# Reading substitutions in a nanobody against 2-C-methyl-D-erythritol 4-phosphate cytidylyltransferase

The target is 2-C-methyl-D-erythritol 4-phosphate cytidylyltransferase from Alteromonadales, an enzyme of the non-mevalonate route to isoprenoid precursors. The binder is a 119-residue nanobody. All structures and outcomes described here come from computation, and none has been measured experimentally.

Target sequence: MKQVKIAAIVPAAGVGSRMQSALPKQYIKINQQTVLEHTLNKLLSVAAIEHIMVAISPDDMWFGELGINDEKITCTEGGAQRANTVLNALTLLKDQGVDWVLVHDAARPLVHSSDIELLIDRCLSSQTGGILASKVKDTIKQGGQFIEATVPRDALWQALTPQMFQVDLLFHALTNALNAGFIVTDEASAMEHAQHPVMLIAGRSDNIKITTPEDLILAEFYLSTTRSLETQ

Starting nanobody: QWQLVESGGGLVQAGGSLRLSCTASGFLVSEKPMGWYRQTAGNEREWVAFILRSGSTEYADSVKGRFTISRDNAKNTVYLQMNSLKPEDTAVYYCATGPWEGLKIVLYWGQGTPVTVSS

Modelled complex:
């Protein structure tokens, strides 16, 4: 019997220049663990994910101090942009015979394992790539200084991660996008550019990306209380 | 083989200064991120200052404005100039580099140099 091999990629090469802060946000601690460690723990909780590849900066001085010993976790060097970082990881995963990959933001520590499992089930059963997403709830305005229009929200979704794709399809889509000078904002956008169908899989709206100090406060609250609710 | 050898530690009175040195062998300090960690008894190591491959520097909040990291590529050496020392700066100071050795992520450490700041 042939078993489908599934891996995850966590782009974590965010050691760019800053005016006031030396510590990349994925290394900020919440409850004695870094944001990155919380994120990796969520992926580790999903048995179907056999391997997690963390892509870090060549200048990263923090990851090794975390003392991560899990045999499922390996690392690779990040590239100049997100697309290069993901391609570096995909090259190694192709060589290891991995069939499907989830790409998940290092700064999304709140994702529920049940959402990840649903994403995996839907992508495998349909043999089609997909992303976690949440429906837009607020009225969306298009404009600059003044409102130009209210955008109909019935068909609007906020893209989340993980995003799941066949390794070979994503590899070629990202390669073609980079060669064409197309700016890849997420993995789904490369697949769209290559005209591959991508499913929207409804996920929880509290799967936020940590980008502001307010987001850290929310994440601390959810991690302190949600653990008992999540395990129920 | 990569090696890091720290020196320059010792006993100093509060308000004083010390300069730590870290000489590397087996690689060029210009081609790797370099930095300093410190450890007090019974605690985890904490980062102090890093110098990136570009030459950009980063400092922990507790030492910002008092410590300066630099490197001398000709001597293959990284320095930590520690000014306005406080008793809280008492620790063993470790020179470090990373993150890669082949396919493994490794943070390499020197043997450490002890610094004691007396009140």
């Amino acid at each position: 019997m042939k078993q489908v091999k599934i891996a995850a990629i966590v782009p974590a090469a965010g050691v760019g220049s800053r005016m006031q802060s030396a510590l990349p946000k994925q290394y900020i601690k919440i409850n004695q663990q870094t944001v990155l460690e919380h994120t990796l723990n969520k992926l580790l909780s999903v048995a179907a994910i056999e391997h997690i590849m963390v892509a870090i900066s060549p200048d990263d001085m923090w990851f090794g101090e975390l003392g991560i010993n899990d045999e499922k976790i390996t690392c690779t060097e990040g590239g100049a942009q997100r697309a290069n970082t993901v391609l570096n990881a995909l090259t190694l995963l192709k060589d290891q015979g991995v069939d499907w990959v989830l790409v998940h933001d290092a700064a999304r520590p709140l994702v529920h394992s049940s959402d990840i499992e649903l994403l995996i089930d839907r992508c495998l059963s349909s043999q089609t790539g997909g992303i976690l997403a949440s429906k837009v709830k607020d009225t969306i305005k298009q404009g600059g200084q003044f409102i130009e229009a209210t955008v109909p929200r019935d068909a609007l979704w906020q893209a989340l991660t993980p995003q799941m794709f066949q390794v070979d399809l994503l590899f070629h889509a990202l390669t073609n996008a980079l060669n064409a000078g197309f700016i890849v904002t997420d993995e789904a956008s490369a697949m769209e550019h290559a005209q591959h169908p991508v499913m929207l899989i409804a996920g929880r709206s509290d799967n936020i990306k940590i980008t502001t100090p307010e987001d850290l406060i929310l994440a601390e609250f959810y991690l302190s209380t949600t653990r008992s609710l999540e395990t129920q | 083989q990569w090696q890091l050898v720290e020196s320059g530690g010792g006993l100093v009175q509060a308000g004083g200064s010390l300069r730590l040195s870290c000489t590397a062998s087996g690689f060029l300090v210009s081609e790797k991120p370099m930095g300093w960690y410190r450890q007090t008894a019974g605690n985890e190591r904490e980062w102090v200052a890093f110098i990136l491959r570009s030459g950009s520097t980063e400092y922990a909040d507790s030492v910002k404005g008092r410590f300066t990291i630099s490197r001398d590529n000709a001597k293959n050496t990284v320095y930590l100039q520690m000014n306005s020392l406080k008793p809280e700066d008492t620790a063993v100071y470790y020179c470090a580099t990373g993150p890669w050795e082949g396919l493994k992520i490794v943070l390499y450490w020197g043997q450490g140099t002890p610094v004691t700041v007396s009140s």

Residues are numbered sequentially along each chain, without an antibody numbering scheme. The site on the target centres on a loop running from Pro58 to Met61 and a helical stretch from Trp62 to Glu65. Beside them lie strands carrying Ile56 and Ile73 through Glu77, and another loop carrying Ala22.

Each variant is built on and compared with the template, meaning the best design so far. The starting nanobody is the first template.

## Variant 1: Pro33Val

Pro33Val, in CDR1, is predicted to weaken binding severely. In the template, the proline rests against the target's Asp59 and Met61. The variant cannot be placed reliably on the target, so its contacts are unknown. Valine is similar in size but lacks the ring that restrains the backbone, which suggests that loop shape matters here. Proline stays.

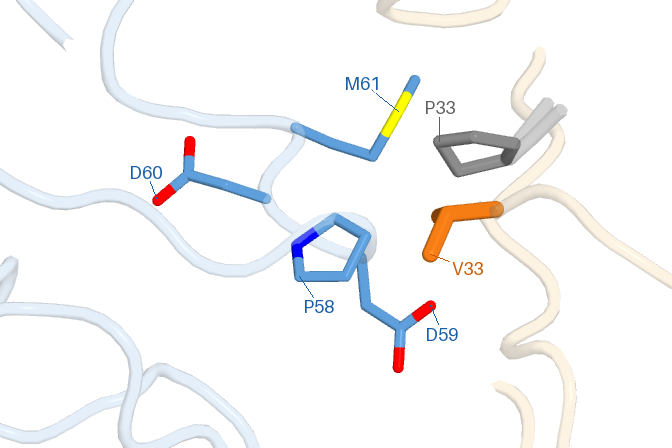
Pro33Val is shown with the old side chain in gray, the new one in orange, and the target's Pro58, Asp59, Asp60 and Met61 in blue. In every panel, a dashed line is a polar contact in that particular model; some don't hold up in repeat predictions, and the text doesn't count them.

## Variant 2: Leu52Val

For Leu52Val, in CDR2, the predicted effect is negative. Both side chains lie against the target's Asp59, so no lost contact explains the result. Valine is shorter and branches closer to the backbone, and it may fit that surface less snugly. The template keeps leucine.

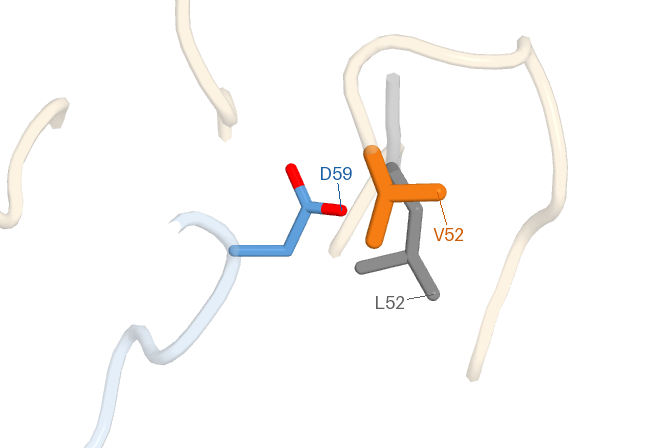
Leu52Val is shown beside the target's Asp59.

## Variant 3: Leu103Val

Leu103Val, in CDR3, is expected to leave affinity about the same. Leucine only grazes the target's Cys75, and valine has no persistent contact. Meanwhile, contact with the target's Pro58 passes from the binder's Pro99 to its Trp100. The length of side chain 103 seems to matter little, and the substitution is not carried forward.

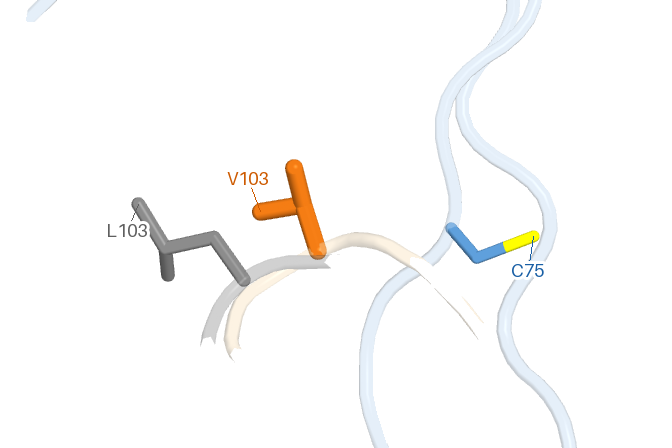
Leu103Val appears with Cys75 of the target.

## Variant 4: Val106Ser

The CDR3 substitution Val106Ser is expected to help. Valine has no lasting contact with the target, and serine merely brushes the target's Gly64, which hardly accounts for the gain. A polar side chain may suit this peripheral position better, or removing valine's branch may let the loop relax. This variant becomes the template.

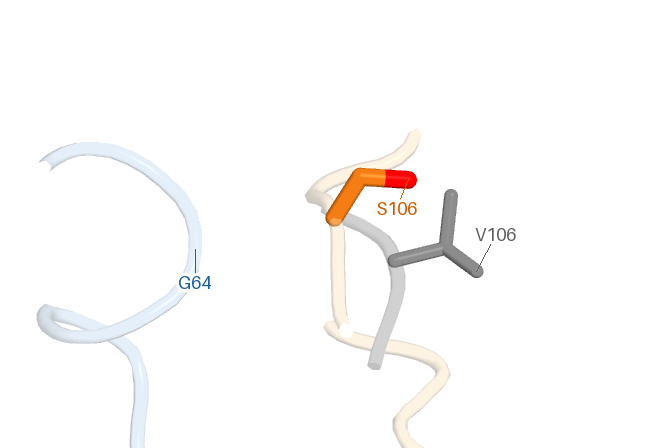
Val106Ser is drawn near the target's Gly64.

## Variant 5: Leu107Arg

With Leu107Arg, in CDR3, affinity is expected to fall sharply. Leucine makes a hydrophobic contact with the target's Met61, while the arginine variant yields no dependable model of the complex. A long, charged side chain is probably a poor partner for that methionine, even with the target's acidic Glu65 nearby. Leucine is retained.

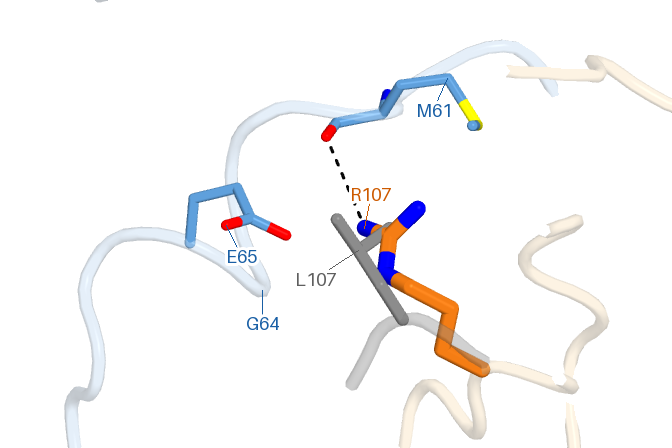
Leu107Arg is shown with the target's Met61, Gly64 and Glu65.

## Variant 6: Phe50Tyr

Phe50Tyr, in CDR2, is expected to hurt. Phenylalanine sits against the target's Met61 and Trp62. Tyrosine keeps the Trp62 contact and forms a hydrogen bond to the backbone of the target's Ala22, but it gives up Met61.

The binder's framework loses contacts too: Tyr37 no longer presses on the target's Glu65, Glu44 loses its salt bridge to the target's Lys29, and Trp47 leaves the target's Leu23. Making room for the hydroxyl may shift the nanobody, so that the new hydrogen bond costs more than it returns. Phenylalanine stays.

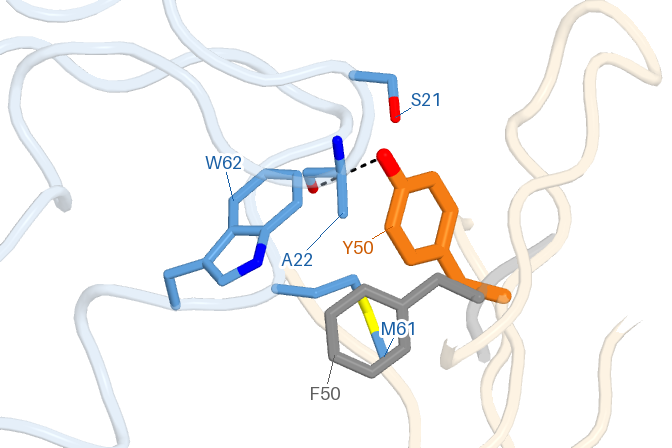
Phe50Tyr appears among the target's Ser21, Ala22, Met61 and Trp62.

## Variant 7: Gly98Asn

Gly98Asn, in CDR3, is predicted to strengthen binding greatly. Glycine makes only glancing contact with the target's Met61, whereas asparagine forms a hydrogen bond to the backbone of the target's Asp60. Further along CDR3, the binder's Lys104 gains a hydrogen bond to the backbone of the target's Ile73.

A short amide is well suited to pairing with exposed backbone groups, and anchoring the loop here may also settle the rest of it. This variant becomes the template, carrying both Asn98 and Ser106.

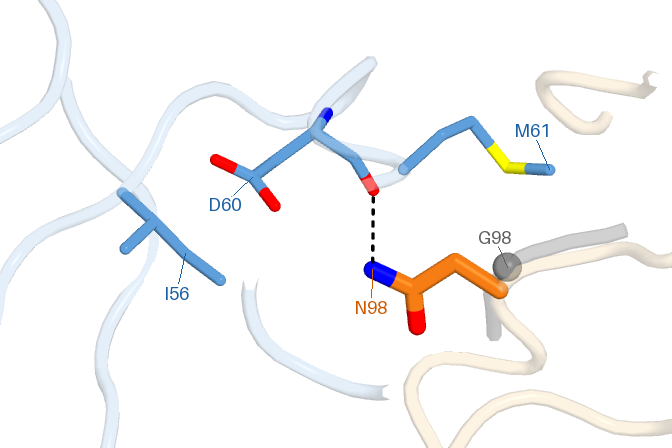
Gly98Asn is drawn with Ile56, Asp60 and Met61 of the target.

## Variant 8: Gly35Met/Glu58Leu/Ser106Leu

The predicted effect of Gly35Met/Glu58Leu/Ser106Leu is strongly negative. In the template these positions, in CDR1, CDR2 and CDR3, lightly touch the target's Met61, Ala22 and Gly64, respectively. No trustworthy bound arrangement emerges for the variant.

Methionine may crowd the space that glycine leaves open, and leucine at 106 may undo the benefit of serine. Because the substitutions arrive together, none can be blamed alone. The template is unchanged.

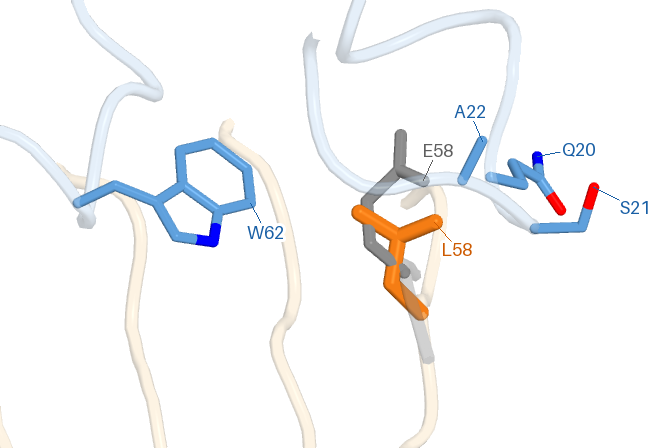
Glu58Leu is shown with the target's Gln20, Ser21, Ala22 and Trp62.

## Variant 9: Glu31Asp/Pro33Val/Ile105Val

Glu31Asp/Pro33Val/Ile105Val is expected to reduce affinity substantially. In CDR1, neither acid at position 31 has a stable target contact, and Val33 meets the target's Asp59 and Met61 as proline does. In CDR3, Val105 keeps isoleucine's contacts with the target's Ile56 and Cys75 but loses Phe63.

Pro33Val is a reasonable suspect, given its result alone, although this variant does not separate the effects. A side chain can keep its neighbours without fitting them equally well. The combination is set aside.

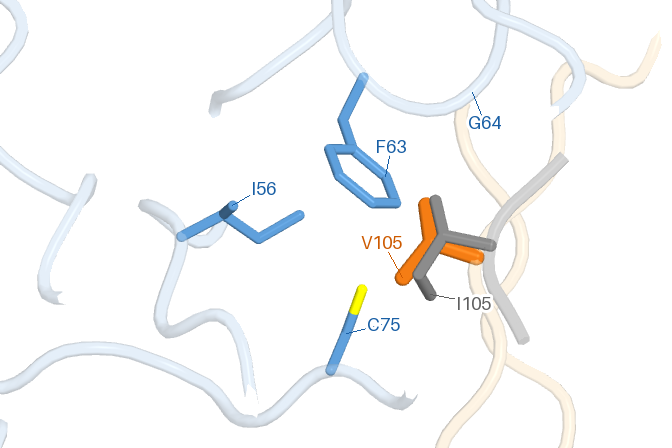
Ile105Val appears with the target's Ile56, Phe63, Gly64 and Cys75.

## Variant 10: Leu52Asn

Leu52Asn, in CDR2, is predicted to weaken binding markedly. Like leucine, asparagine lies against the target's Asp59, and it gains no hydrogen bond there. The binder's Phe50 now also reaches Asp59, while its Ile105 loses the target's Phe63, hinting at a wider shift.

With both valine and asparagine falling short, the position seems to favor leucine's combination of reach and nonpolar surface, even beside an acidic residue. Leucine remains in the template.

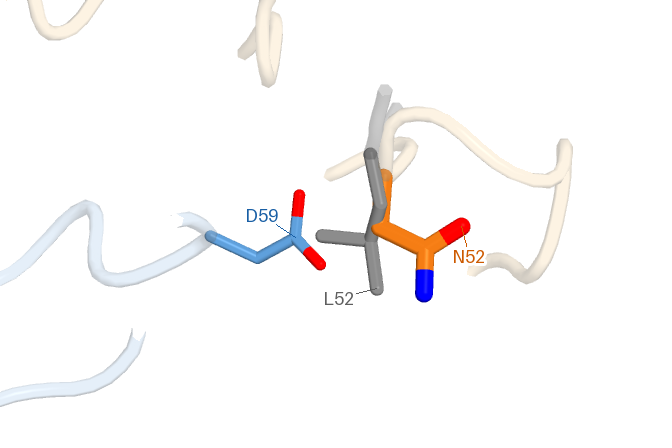
Leu52Asn is drawn next to Asp59 of the target.

## Variant 11: Glu58Leu/Pro99Arg/Ile105Val

Together, Glu58Leu/Pro99Arg/Ile105Val are expected to enhance affinity. In CDR2, where glutamate scarcely reaches the target's Ala22, leucine nestles against both Ala22 and Trp62. In CDR3, neither proline nor arginine at 99 holds a contact with the target, and Val105 here keeps isoleucine's target partners, Ile56, Phe63 and Cys75.

Nearby contacts rearrange. The binder's Asn98 gains a hydrogen bond to the backbone of the target's Pro58, while the binder's Trp100 gives up its hydrogen bond and packing with that proline and picks up the target's Cys75.

Added hydrophobic contact at 58 and a CDR3 freed from proline's constraint are both plausible explanations, but neither is isolated. This variant becomes the template. Glu58Leu and Ile105Val also occur in rejected combinations above, so a poor result for a group need not rule out its members.

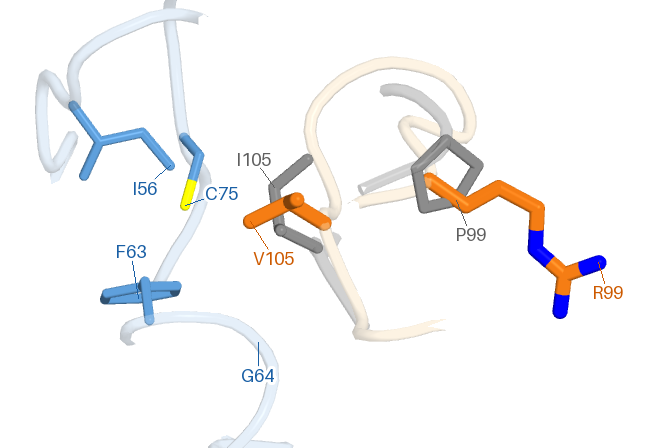
Ile105Val and Pro99Arg are shown with the target's Ile56, Phe63, Gly64 and Cys75.

## Variant 12: Ser106Asn

The predicted effect of Ser106Asn, in CDR3, is neutral. Asparagine skims the target's Gly64 just as serine does, consistent with a position that has room for different polar side chains. The template keeps serine.

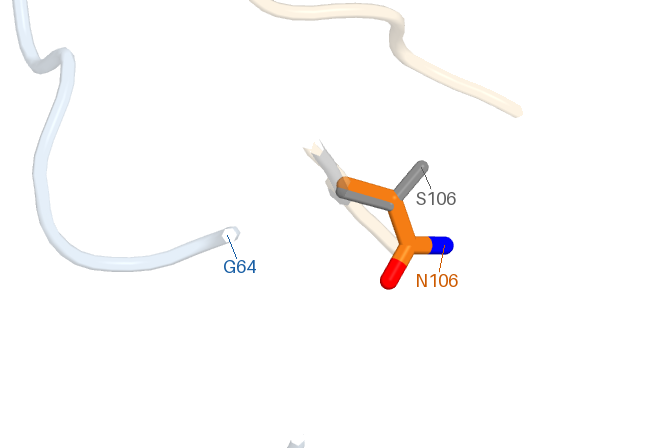
Ser106Asn appears beside the target's Gly64.

## Variant 13: Leu58Ile/Asn98Gln/Trp100Ile

Leu58Ile/Asn98Gln/Trp100Ile is expected to hurt a great deal. In CDR2, isoleucine at 58 trades the target's Ala22 and Trp62 for Ser21. In CDR3, tryptophan at 100 spans the target's Ile56, Cys75, Thr76 and Glu77, but isoleucine reaches only Glu77.

Glutamine at 98 loses the hydrogen bond to the target's Pro58 backbone and keeps the one to the Asp60 backbone. It adds hydrogen bonds to the target's Gly64 backbone and Asp60 side chain, and it rests against Asp60 and Met61. The packing lost elsewhere may outweigh these gains, though the separate contributions are unknown. None of these substitutions is kept.

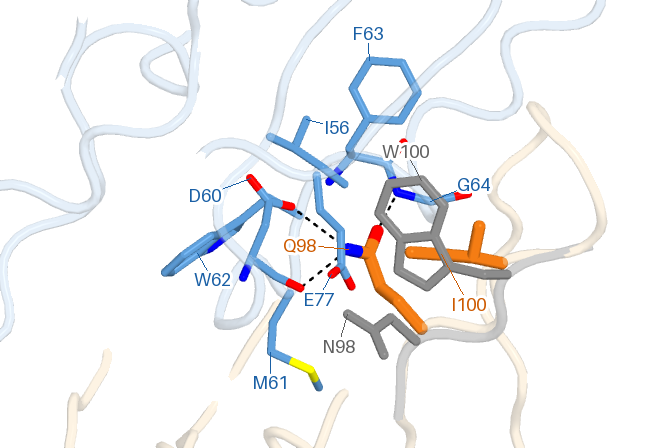
Asn98Gln and Trp100Ile are drawn with the target's Ile56, Asp60, Met61, Trp62, Phe63, Gly64 and Glu77.

## Variant 14: Ser106Lys

Ser106Lys, in CDR3, is predicted to make little difference to binding. Despite its length and charge, lysine has the same faint contact with the target's Gly64 as serine. The similar results for serine, asparagine and lysine suggest that this side chain points mostly into solvent. Serine stays.

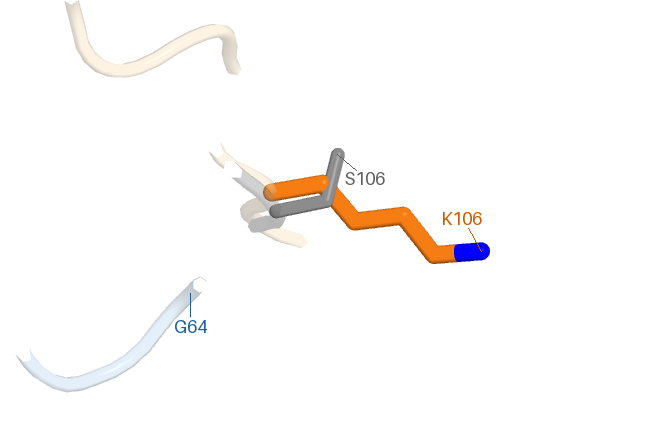
Ser106Lys is shown near Gly64 of the target.

## Variant 15: Ala96Tyr

Ala96Tyr, at the base of CDR3, is expected to reduce affinity. Tyrosine packs against the target's Met61, which alanine hardly reaches. However, the binder's Tyr37 loses its hydrogen bond to that methionine's backbone, its Glu44 loses the salt bridge to the target's Lys29, and its Trp47 parts from the target's Ala22. The large ring may wedge the framework away from the target. Alanine is retained.

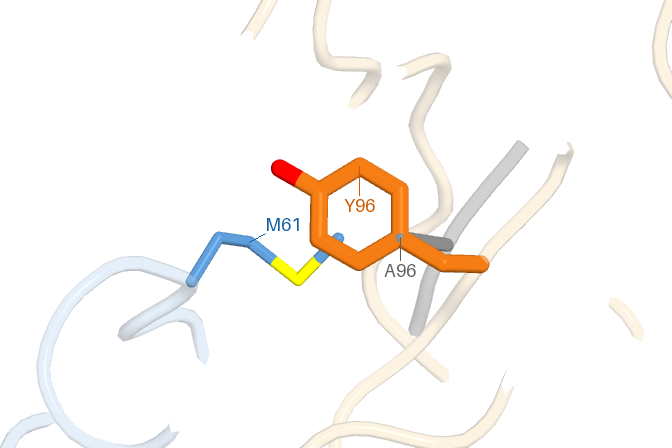
Ala96Tyr appears with the target's Met61.

## The resulting design

The best design overall is variant 11, which differs from the start by Glu58Leu/Gly98Asn/Pro99Arg/Ile105Val/Val106Ser. It is predicted to bind far more strongly than the starting nanobody, and its interface is modelled with confidence.

Final nanobody: QWQLVESGGGLVQAGGSLRLSCTASGFLVSEKPMGWYRQTAGNEREWVAFILRSGSTLYADSVKGRFTISRDNAKNTVYLQMNSLKPEDTAVYYCATNRWEGLKVSLYWGQGTPVTVSS

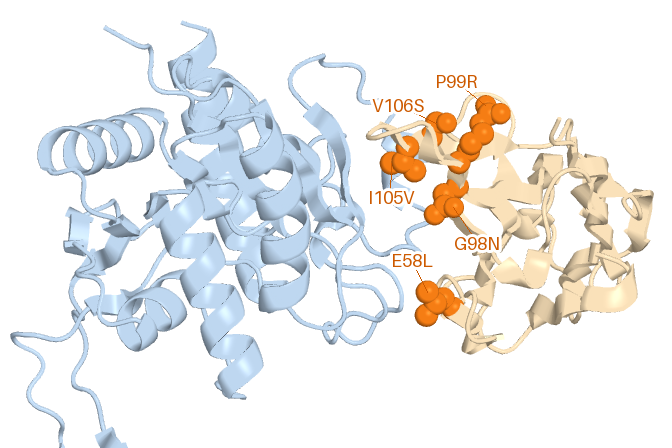
The whole final complex is shown with the target in pale blue, the binder in pale orange, and the side chains that differ from the start as orange spheres.

## What this target wants from a binder

The predictions favor closely fitted nonpolar side chains around the target's Asp59, Met61 and Trp62. The binder supplies these through Pro33, Phe50, Leu52 and Leu107, and every replacement tried at those positions is expected to hurt. Its Leu58 extends this surface toward the target's Ala22, though it is supported only as part of a combination. Over the target's strands, the models favor a broad aromatic ring at binder position 100 and an aliphatic side chain at 105.

Among polar contacts, the clearest predicted gain comes from asparagine at binder position 98, bonding to the backbone of the target's central loop. The favored design also has salt bridges from the binder's Arg53 and Glu44 to the target's Asp59 and Lys29, respectively, and hydrogen bonds from its Tyr37, Leu103 and Lys104 to the target's backbone. At binder position 106, serine is preferred to valine, and asparagine or lysine does about as well as serine.

The predictions argue against valine at binder position 33, a shorter or polar residue at 52, and arginine at 107. They also disfavor tyrosine at 50 or 96, where a new local contact comes with losses across the framework.